Client: What surface does the binder cover on this DUF4426 domain-containing protein from Xanthomonadaceae?

Consultant: Several strands, a neighboring helix and the chain's tail. Structures and outcomes here are all computed, not measured.

Client: The target sequence is MRKMPLSLALLLAACGSPPPQRRWLDRTGHAVRAANEDPTHGIRGHFVLMVRSIGQRHDLGYLNSETDYRHQTNLTIAMKTATMRQVAKRLGVEPGQLRGRRLVVLGQAQRMRIAFIDGQGRPTGKYYCQTHVRVEHPTLVEFAPD

The starting minibinder, our first template, is MAEIKEEDGVYYLIYGPGIRMIFPDDIPLRFILRLARKAVKYFEEQGEKELAEAARRIAREIRRLIRRRR

Modelled complex:
């Protein structure tokens, strides 16, 4: 029962936020919050992230800003695996070498509801949310300077 | 309505309602300028004339900041 009211949490954040250690690596939380506040339109712009995990499902690849992609501050860059290979080729690396790199991505961050699926592939009725930036062209991704 | 704000060590490039670029303050301004120019092209290709104009304004403001630092 340690949950604080939203208004109290906002006041605490305004009055005494911790020092921003690795804050630029955690700035994806700002993008996630902004997309959550306008889920119909999302938020367009450039997004900076450190790629901490990479996932793949079928023909889609995912670059995640958190090791645990279900973390509330995680920002996922989603693209076809073919597009991810083209990004990697243009940047002079293998796709797996995008892990540990800081990227700037131009696009639109949108909140998505993701259904929990059981072991038989059936929806369980439970959901969680992710924030995705869909990338359809390899030129929309650059290395950020360190 | 286009503006640059710095808050809590993060640059916000605001192109319009609900549209922003978020950069840590350790990213060089010349890199951010290049990204703003890329945003102009992107918004033009999408037919977003007002956003393209906002990105051009931000690019000019970034250039002004770079000149102030010499």
């Amino acid at each position: 029962m340690r949950k604080m009211p939203l208004s109290l949490a906002l006041l605490l954040a305004a009055c005494g936020s911790p020092p921003p250690q690795r804050r630029w690596l955690d700035r994806t939380g700002h993008a996630v919050r902004a997309a959550n506040e306008d889920p119909t339109h999302g938020i367009r712009g450039h997004f900076v992230l450190m790629v901490r995990s990479i996932g793949q499902r079928h023909d889609l690849g995912y670059l995640n800003s958190e090791t645990d992609y279900r973390h509330q501050t995680n920002l996922t860059i989603a693209m076809k695996t073919a597009t991810m290979r083209q990004v990697a080729k243009r940047l002079g690396v293998e796709p797996g070498q995008l892990r540990g790199r800081r990227l700037v991505v131009l696009g639109q961050a949108q909140r998505m509801r993701i259904a929990f699926i059981d072991g038989q592939g059936r929806p369980t009725g439970k959901y969680y949310c992710q924030t995705h930036v869909r990338v359809e062209h390899p030129t929309l991704v650059e290395f950020a300077p360190d | 309505m286009a503006e640059i704000k710095e808050e809590d060590g993060v640059y916000y490039l605001i192109y319009g309602p609900g549209i922003r670029m978020i950069f840590p303050d350790d990213i060089p301004l010349r890199f951010i300028l290049r990204l703003a120019r890329k945003a102009v092209k992107y918004f033009e290709e999408q037919g977003e004339k007002e956003l393209a104009e906002a990105a051009r304004r931000i690019a000019r403001e970034i250039r002004r900041l770079i000149r102030r630092r010499r």

What about replacing binder valine 10 to lysine and isoleucine 19 to phenylalanine?

Consultant: Val10 rests on target Arg27, Ile19 on target Arg44. Predicted affinity is about unchanged. Phe19 adds target Gly45, while Lys10 has no steady partner. The template stays.

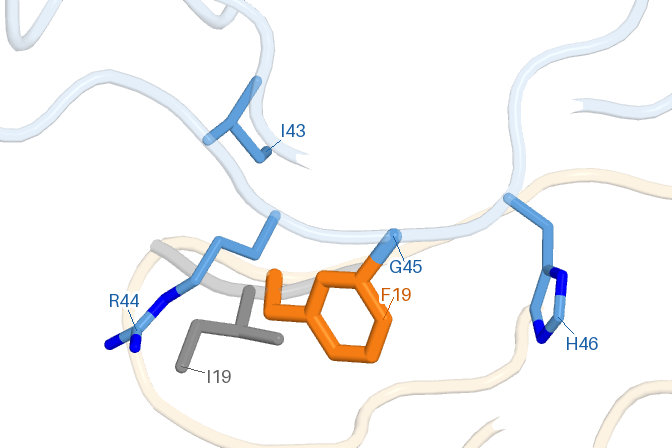
Isoleucine 19 to phenylalanine near target Arg44 and Gly45, with the old side chain gray, the new orange and target residues blue. Only one of the repeated predictions is pictured each time, with dashes for its possible hydrogen bonds; the text goes by what most predictions agree on, which may be fewer bonds.

Client: And leucine 35 to lysine?

Consultant: Leu35 lies against target His46 and Val104. The replacement underperforms in silico and is dropped. No reliable pose emerges; a charge may sit poorly in this partly nonpolar spot.

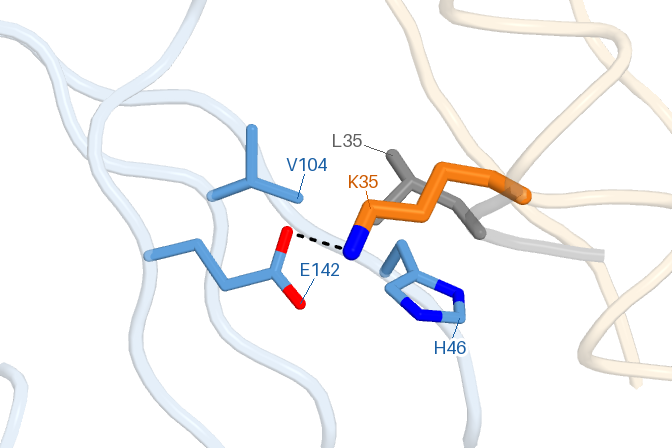
Leucine 35 to lysine, with target His46, Val104 and Glu142.

Client: Methionine 21 to serine?

Consultant: Met21 touches target Gly45 and His46. Computed binding goes up sharply, making this the template. Ser21 hydrogen-bonds to His46, including its backbone, and binder Ile22 gains a backbone bond there too. The smaller side chain probably lets the two strands pair more closely.

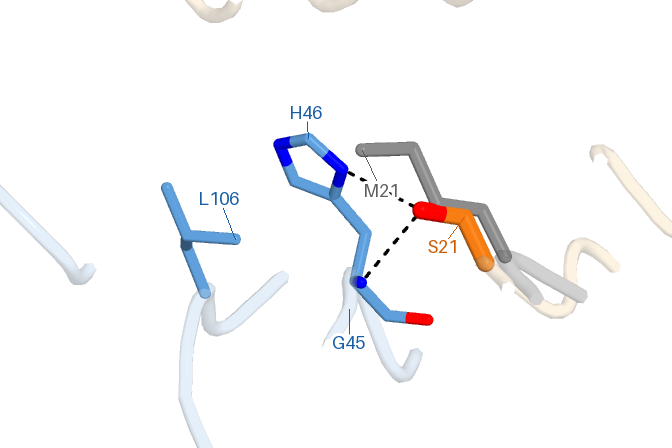
Methionine 21 to serine, with target Gly45, His46 and Leu106.

Client: Tyrosine 15 to arginine, with leucine 35 to phenylalanine?

Consultant: Tyr15 grazes target His46; Leu35 meets His46 and Val104. Predicted affinity is much lower, so neither is kept. Phe35 spreads to target Leu106 and Leu140, but Arg15 finds no lasting partner and binder Phe23 loses target His46 and Val48. Either replacement could be responsible.

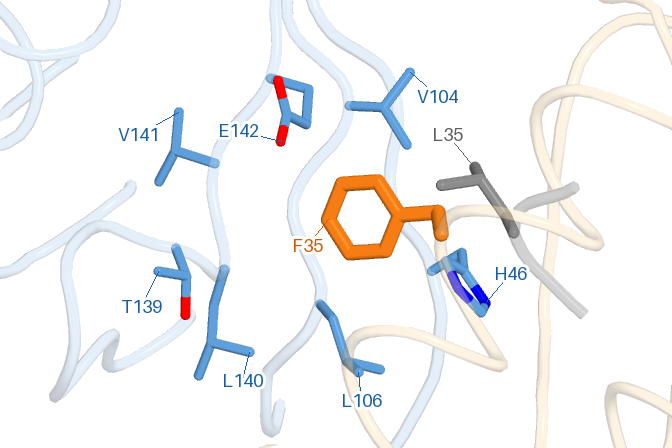
Leucine 35 to phenylalanine, with target His46, Val104, Leu106 and Leu140.

Client: What if the step is proline 24 to arginine plus leucine 35 to valine?

Consultant: Pro24 sits on target Arg27 and Val48, Leu35 on His46 and Val104. The pair is expected to hurt badly and is discarded. The pose is uncertain, so contacts cannot explain it, though arginine might repel target Arg27.

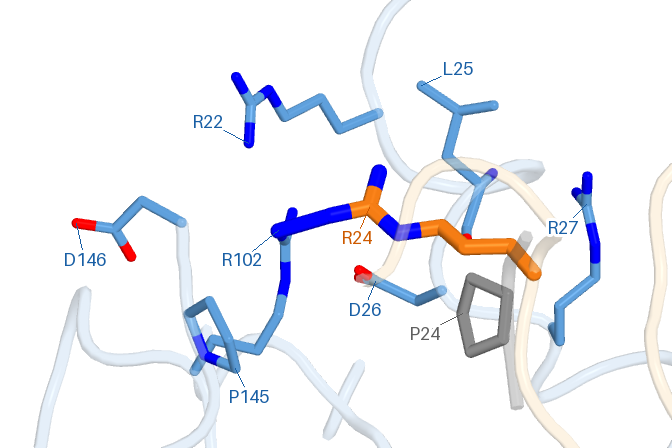
Proline 24 to arginine, with target Arg22, Arg27 and Arg102.

Client: Isoleucine 19 to threonine and aspartate 25 to glutamate?

Consultant: Ile19 leans on target Arg44; Asp25 has no regular contact. The predicted effect is positive, and both enter the template. Thr19 only brushes target Ile43 and Arg44, and Glu25 stays unengaged. Binder Arg20 gains target Ala34 and binder Gln46 hydrogen-bonds to Arg44, although Ser21 loses one bond to His46. The interface may settle better, but neither replacement can be credited alone.

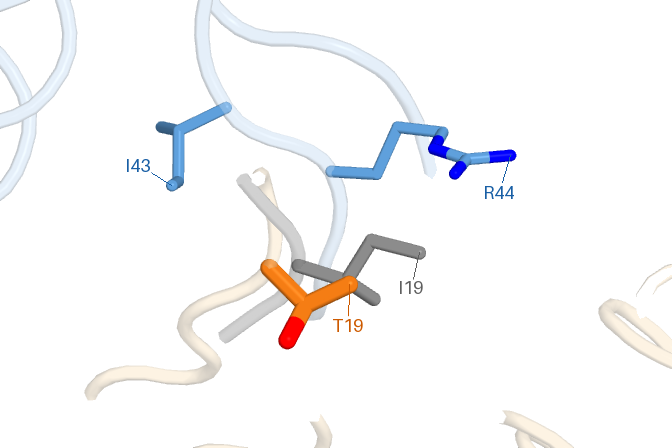
Isoleucine 19 to threonine, with target Ile43 and Arg44.

Client: How does phenylalanine 23 to alanine fare?

Consultant: Phe23 covers target His46 and Val48. Computed binding goes down steeply, so phenylalanine stays. Ala23 loses those contacts, the pose shifts, and binder Ile22 leaves target Ala31 and Phe47. The ring probably anchors the strand.

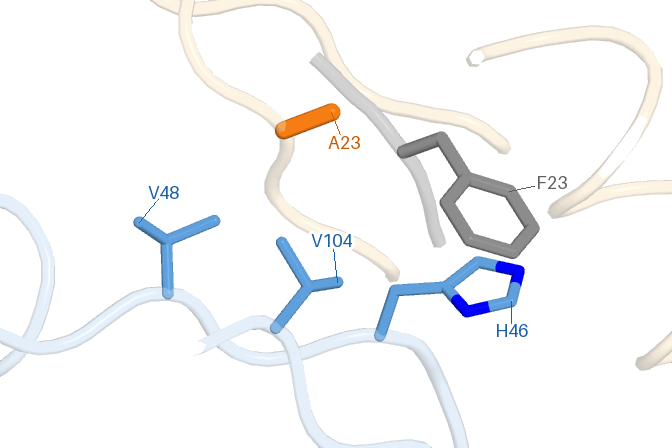
Phenylalanine 23 to alanine, with target His46, Val48 and Val104.

Client: Tyrosine 42 to tryptophan?

Consultant: Tyr42 rests on target Leu106. Predicted affinity holds level, as does the template. Trp42 also reaches target Arg44 and Gly107, but the extra coverage apparently adds little.

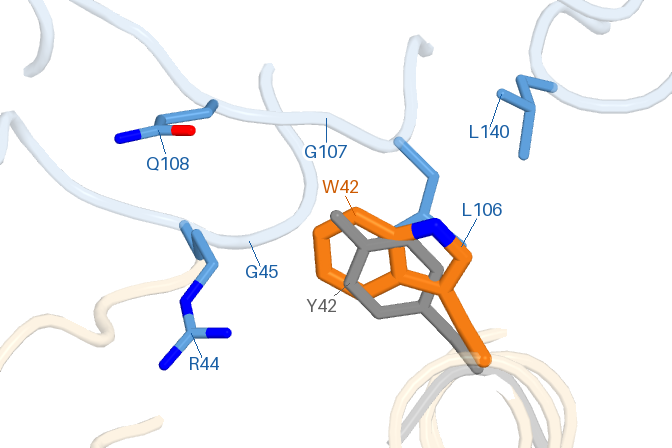
Tyrosine 42 to tryptophan, with target Arg44, Leu106 and Gly107.

Client: Leucine 35 to phenylalanine by itself?

Consultant: Leu35 still contacts target His46 and Val104. The predicted effect is neutral, and leucine remains. Phe35 keeps both and adds target Glu142, while binder Phe31 loses Val104. That points to Arg15, or the combination, for the earlier loss, though the template has since changed.

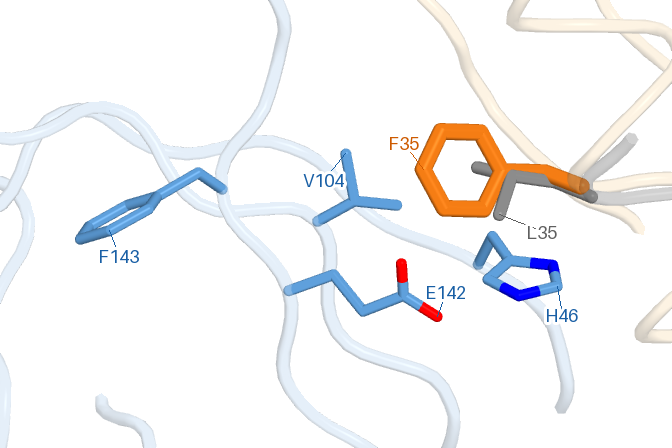
Leucine 35 to phenylalanine, with target His46, Val104 and Glu142.

Client: Alanine 39 to serine?

Consultant: Ala39 skims target His46. This performs like the template in silico and is not adopted. Ser39 is equally marginal, so its hydroxyl seems to offer little.

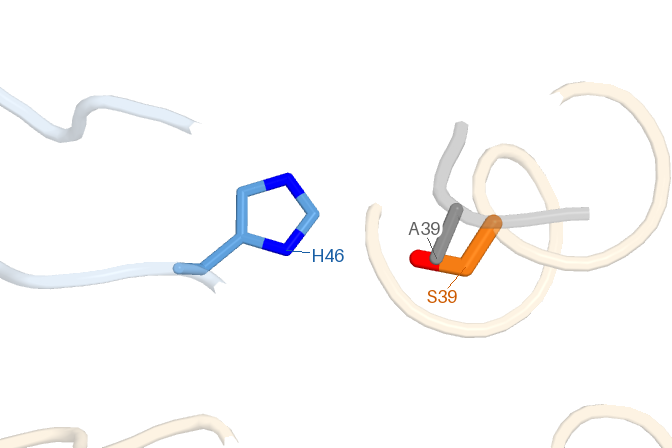
Alanine 39 to serine, with target His46.

Client: Isoleucine 22 to phenylalanine, together with isoleucine 58 to alanine?

Consultant: Ile22 nestles against target His30, Ala31 and Phe47 and bonds backbone to backbone with His46; Ile58 lacks steady target contact. The step underperforms severely in silico and is dropped. Phe22 keeps those contacts and adds target Ala34, while binder Arg20 loses Ala34 and its salt bridge to target Glu37. The ring may crowd Arg20 out, or Ala58 may weaken the binder's fold.

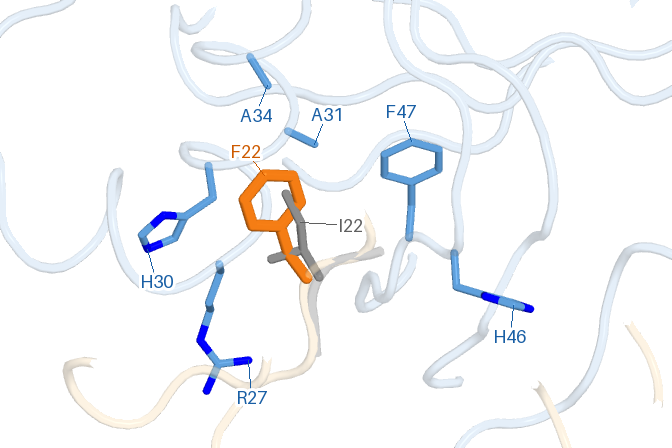
Isoleucine 22 to phenylalanine, with target His30, Ala31, Ala34 and Phe47.

Client: Tyrosine 42 to glutamine and phenylalanine 43 to methionine?

Consultant: Tyr42 contacts target Leu106, and Phe43 lightly touches target Arg44. Predicted affinity is far lower; the template stands. In a shifted pose, Gln42 hydrogen-bonds to target Thr139 and Met43 meets target His137 and Leu140, while binder Phe23 loses His46. Removing both rings may unseat the helix.

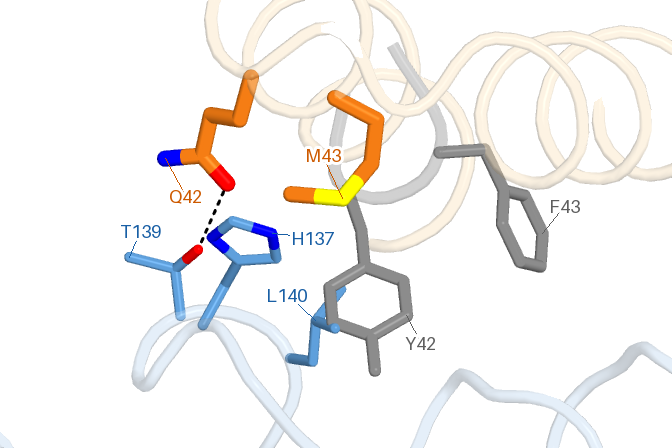
Tyrosine 42 to glutamine and phenylalanine 43 to methionine, with the old binder laid onto the new pose, near target His137, Thr139 and Leu140.

Client: Aspartate 8 to glutamate?

Consultant: Asp8 lies against target His30. Computed binding scarcely moves, so aspartate stays. Glu8 adds a salt bridge to target Arg33, perhaps too exposed to water to matter.

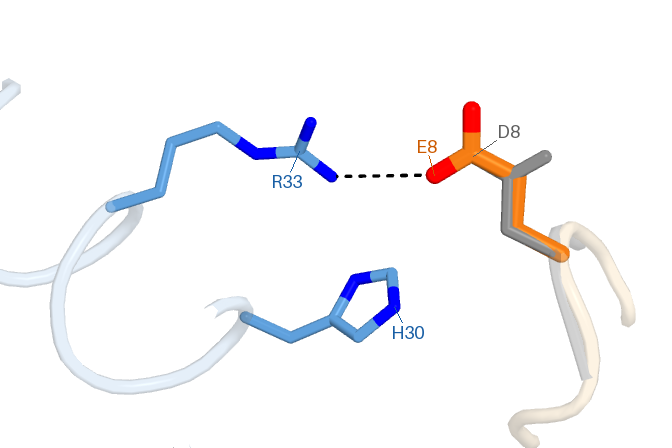
Aspartate 8 to glutamate, with target His30 and Arg33.

Client: Tyrosine 42 to methionine?

Consultant: Tyr42's partner is target Leu106. The replacement is expected neither to help nor to hurt, and is not kept. Met42 retains Leu106, suggesting that nonpolar bulk suffices without a ring.

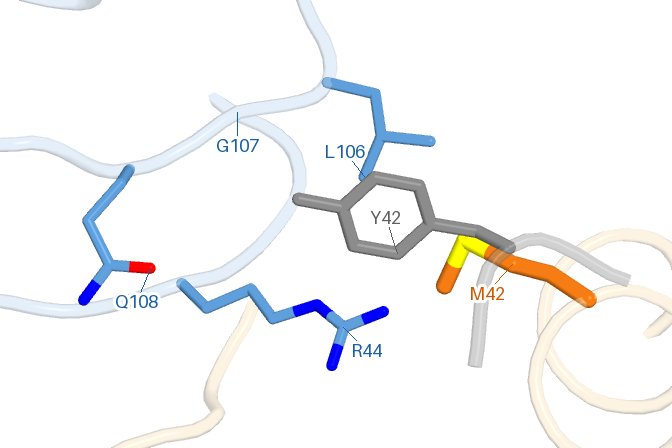
Tyrosine 42 to methionine, with target Arg44 and Leu106.

Client: Leucine 35 to lysine, with alanine 39 to aspartate?

Consultant: Leu35 touches target His46 and Val104; Ala39 just reaches His46. Predicted affinity is similar, leaving the template as it is. Lys35 trades Val104 for a salt bridge to target Glu142, and Asp39 hydrogen-bonds to His46. Either Asp39 or the changed template may explain why lysine is now tolerated.

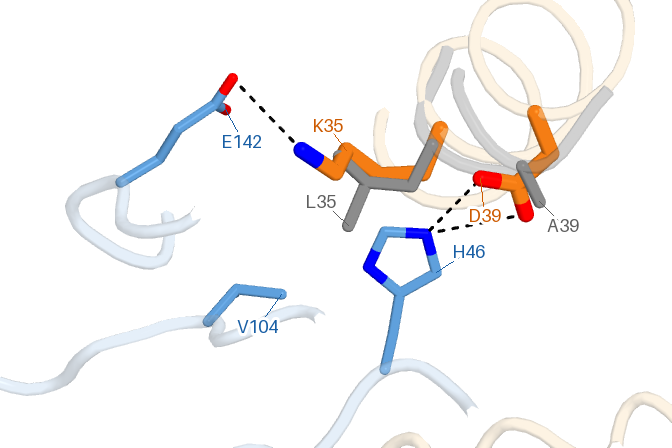
Leucine 35 to lysine and alanine 39 to aspartate, with target His46, Val104 and Glu142.

Client: Serine 21 to threonine and isoleucine 27 to methionine?

Consultant: Ser21 touches target His46 and hydrogen-bonds to its backbone; Ile27 grazes target Arg102, Ala144 and Pro145. The predicted effect is strongly negative, so both are dropped. Thr21 keeps serine's contacts and Met27 settles on Pro145, but binder Tyr12, Arg20 and Ile22 lose contacts with the target helix. Threonine's extra methyl may crowd the strand pairing, though Met27 could also be responsible.

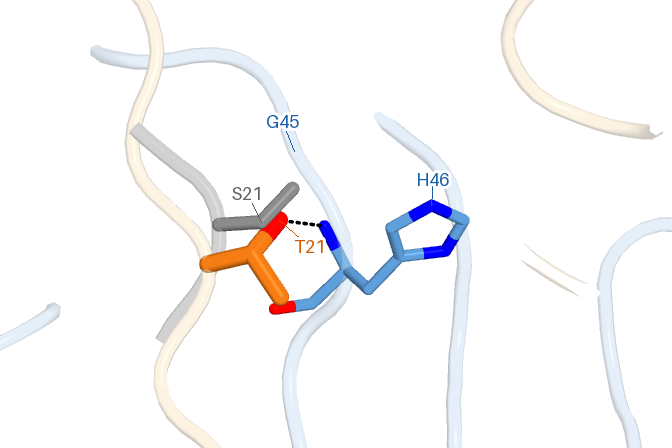
Serine 21 to threonine, with target Gly45 and His46.

Client: Which design is best overall?

Consultant: The template carrying Thr19, Ser21 and Glu25, with much higher predicted affinity than the start and a confidently modelled interface.

Its sequence is MAEIKEEDGVYYLIYGPGTRSIFPEDIPLRFILRLARKAVKYFEEQGEKELAEAARRIAREIRRLIRRRR

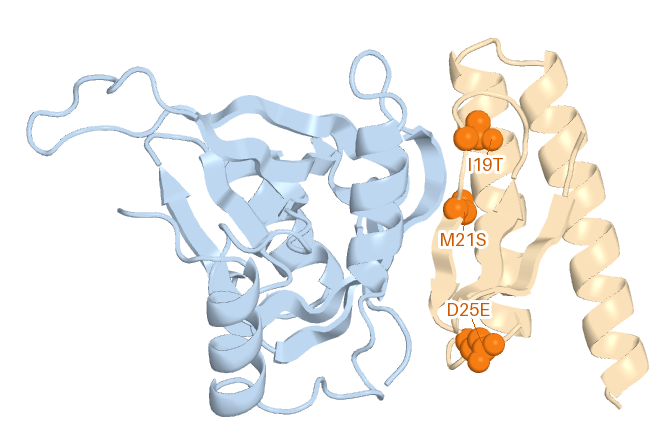
The final complex, with the target pale blue, the binder pale orange and side chains differing from the start as orange spheres.

Client: What does this target want from a binder?

Consultant: The predictions favor backbone pairing along target Arg44 to His46, with small, polar serine at binder position 21 and a large hydrophobic side chain at 23 covering target His46 and Val48. Beside them, binder Ile22 fits against the target helix, Arg20 pairs with target Glu37, and Phe31 covers target Val104 and Pro145. Leucine or phenylalanine suits binder position 35, and nonpolar bulk suits 42, over target Leu106.

They disfavor shrinking Phe23 and, depending on its surroundings, lysine at 35. More bulk at 21 or 22, arginine at 15 or 24, and losing both rings at 42 and 43 are also suspect, although most of that evidence comes from paired replacements. Extra contacts at the rim bring little predicted gain.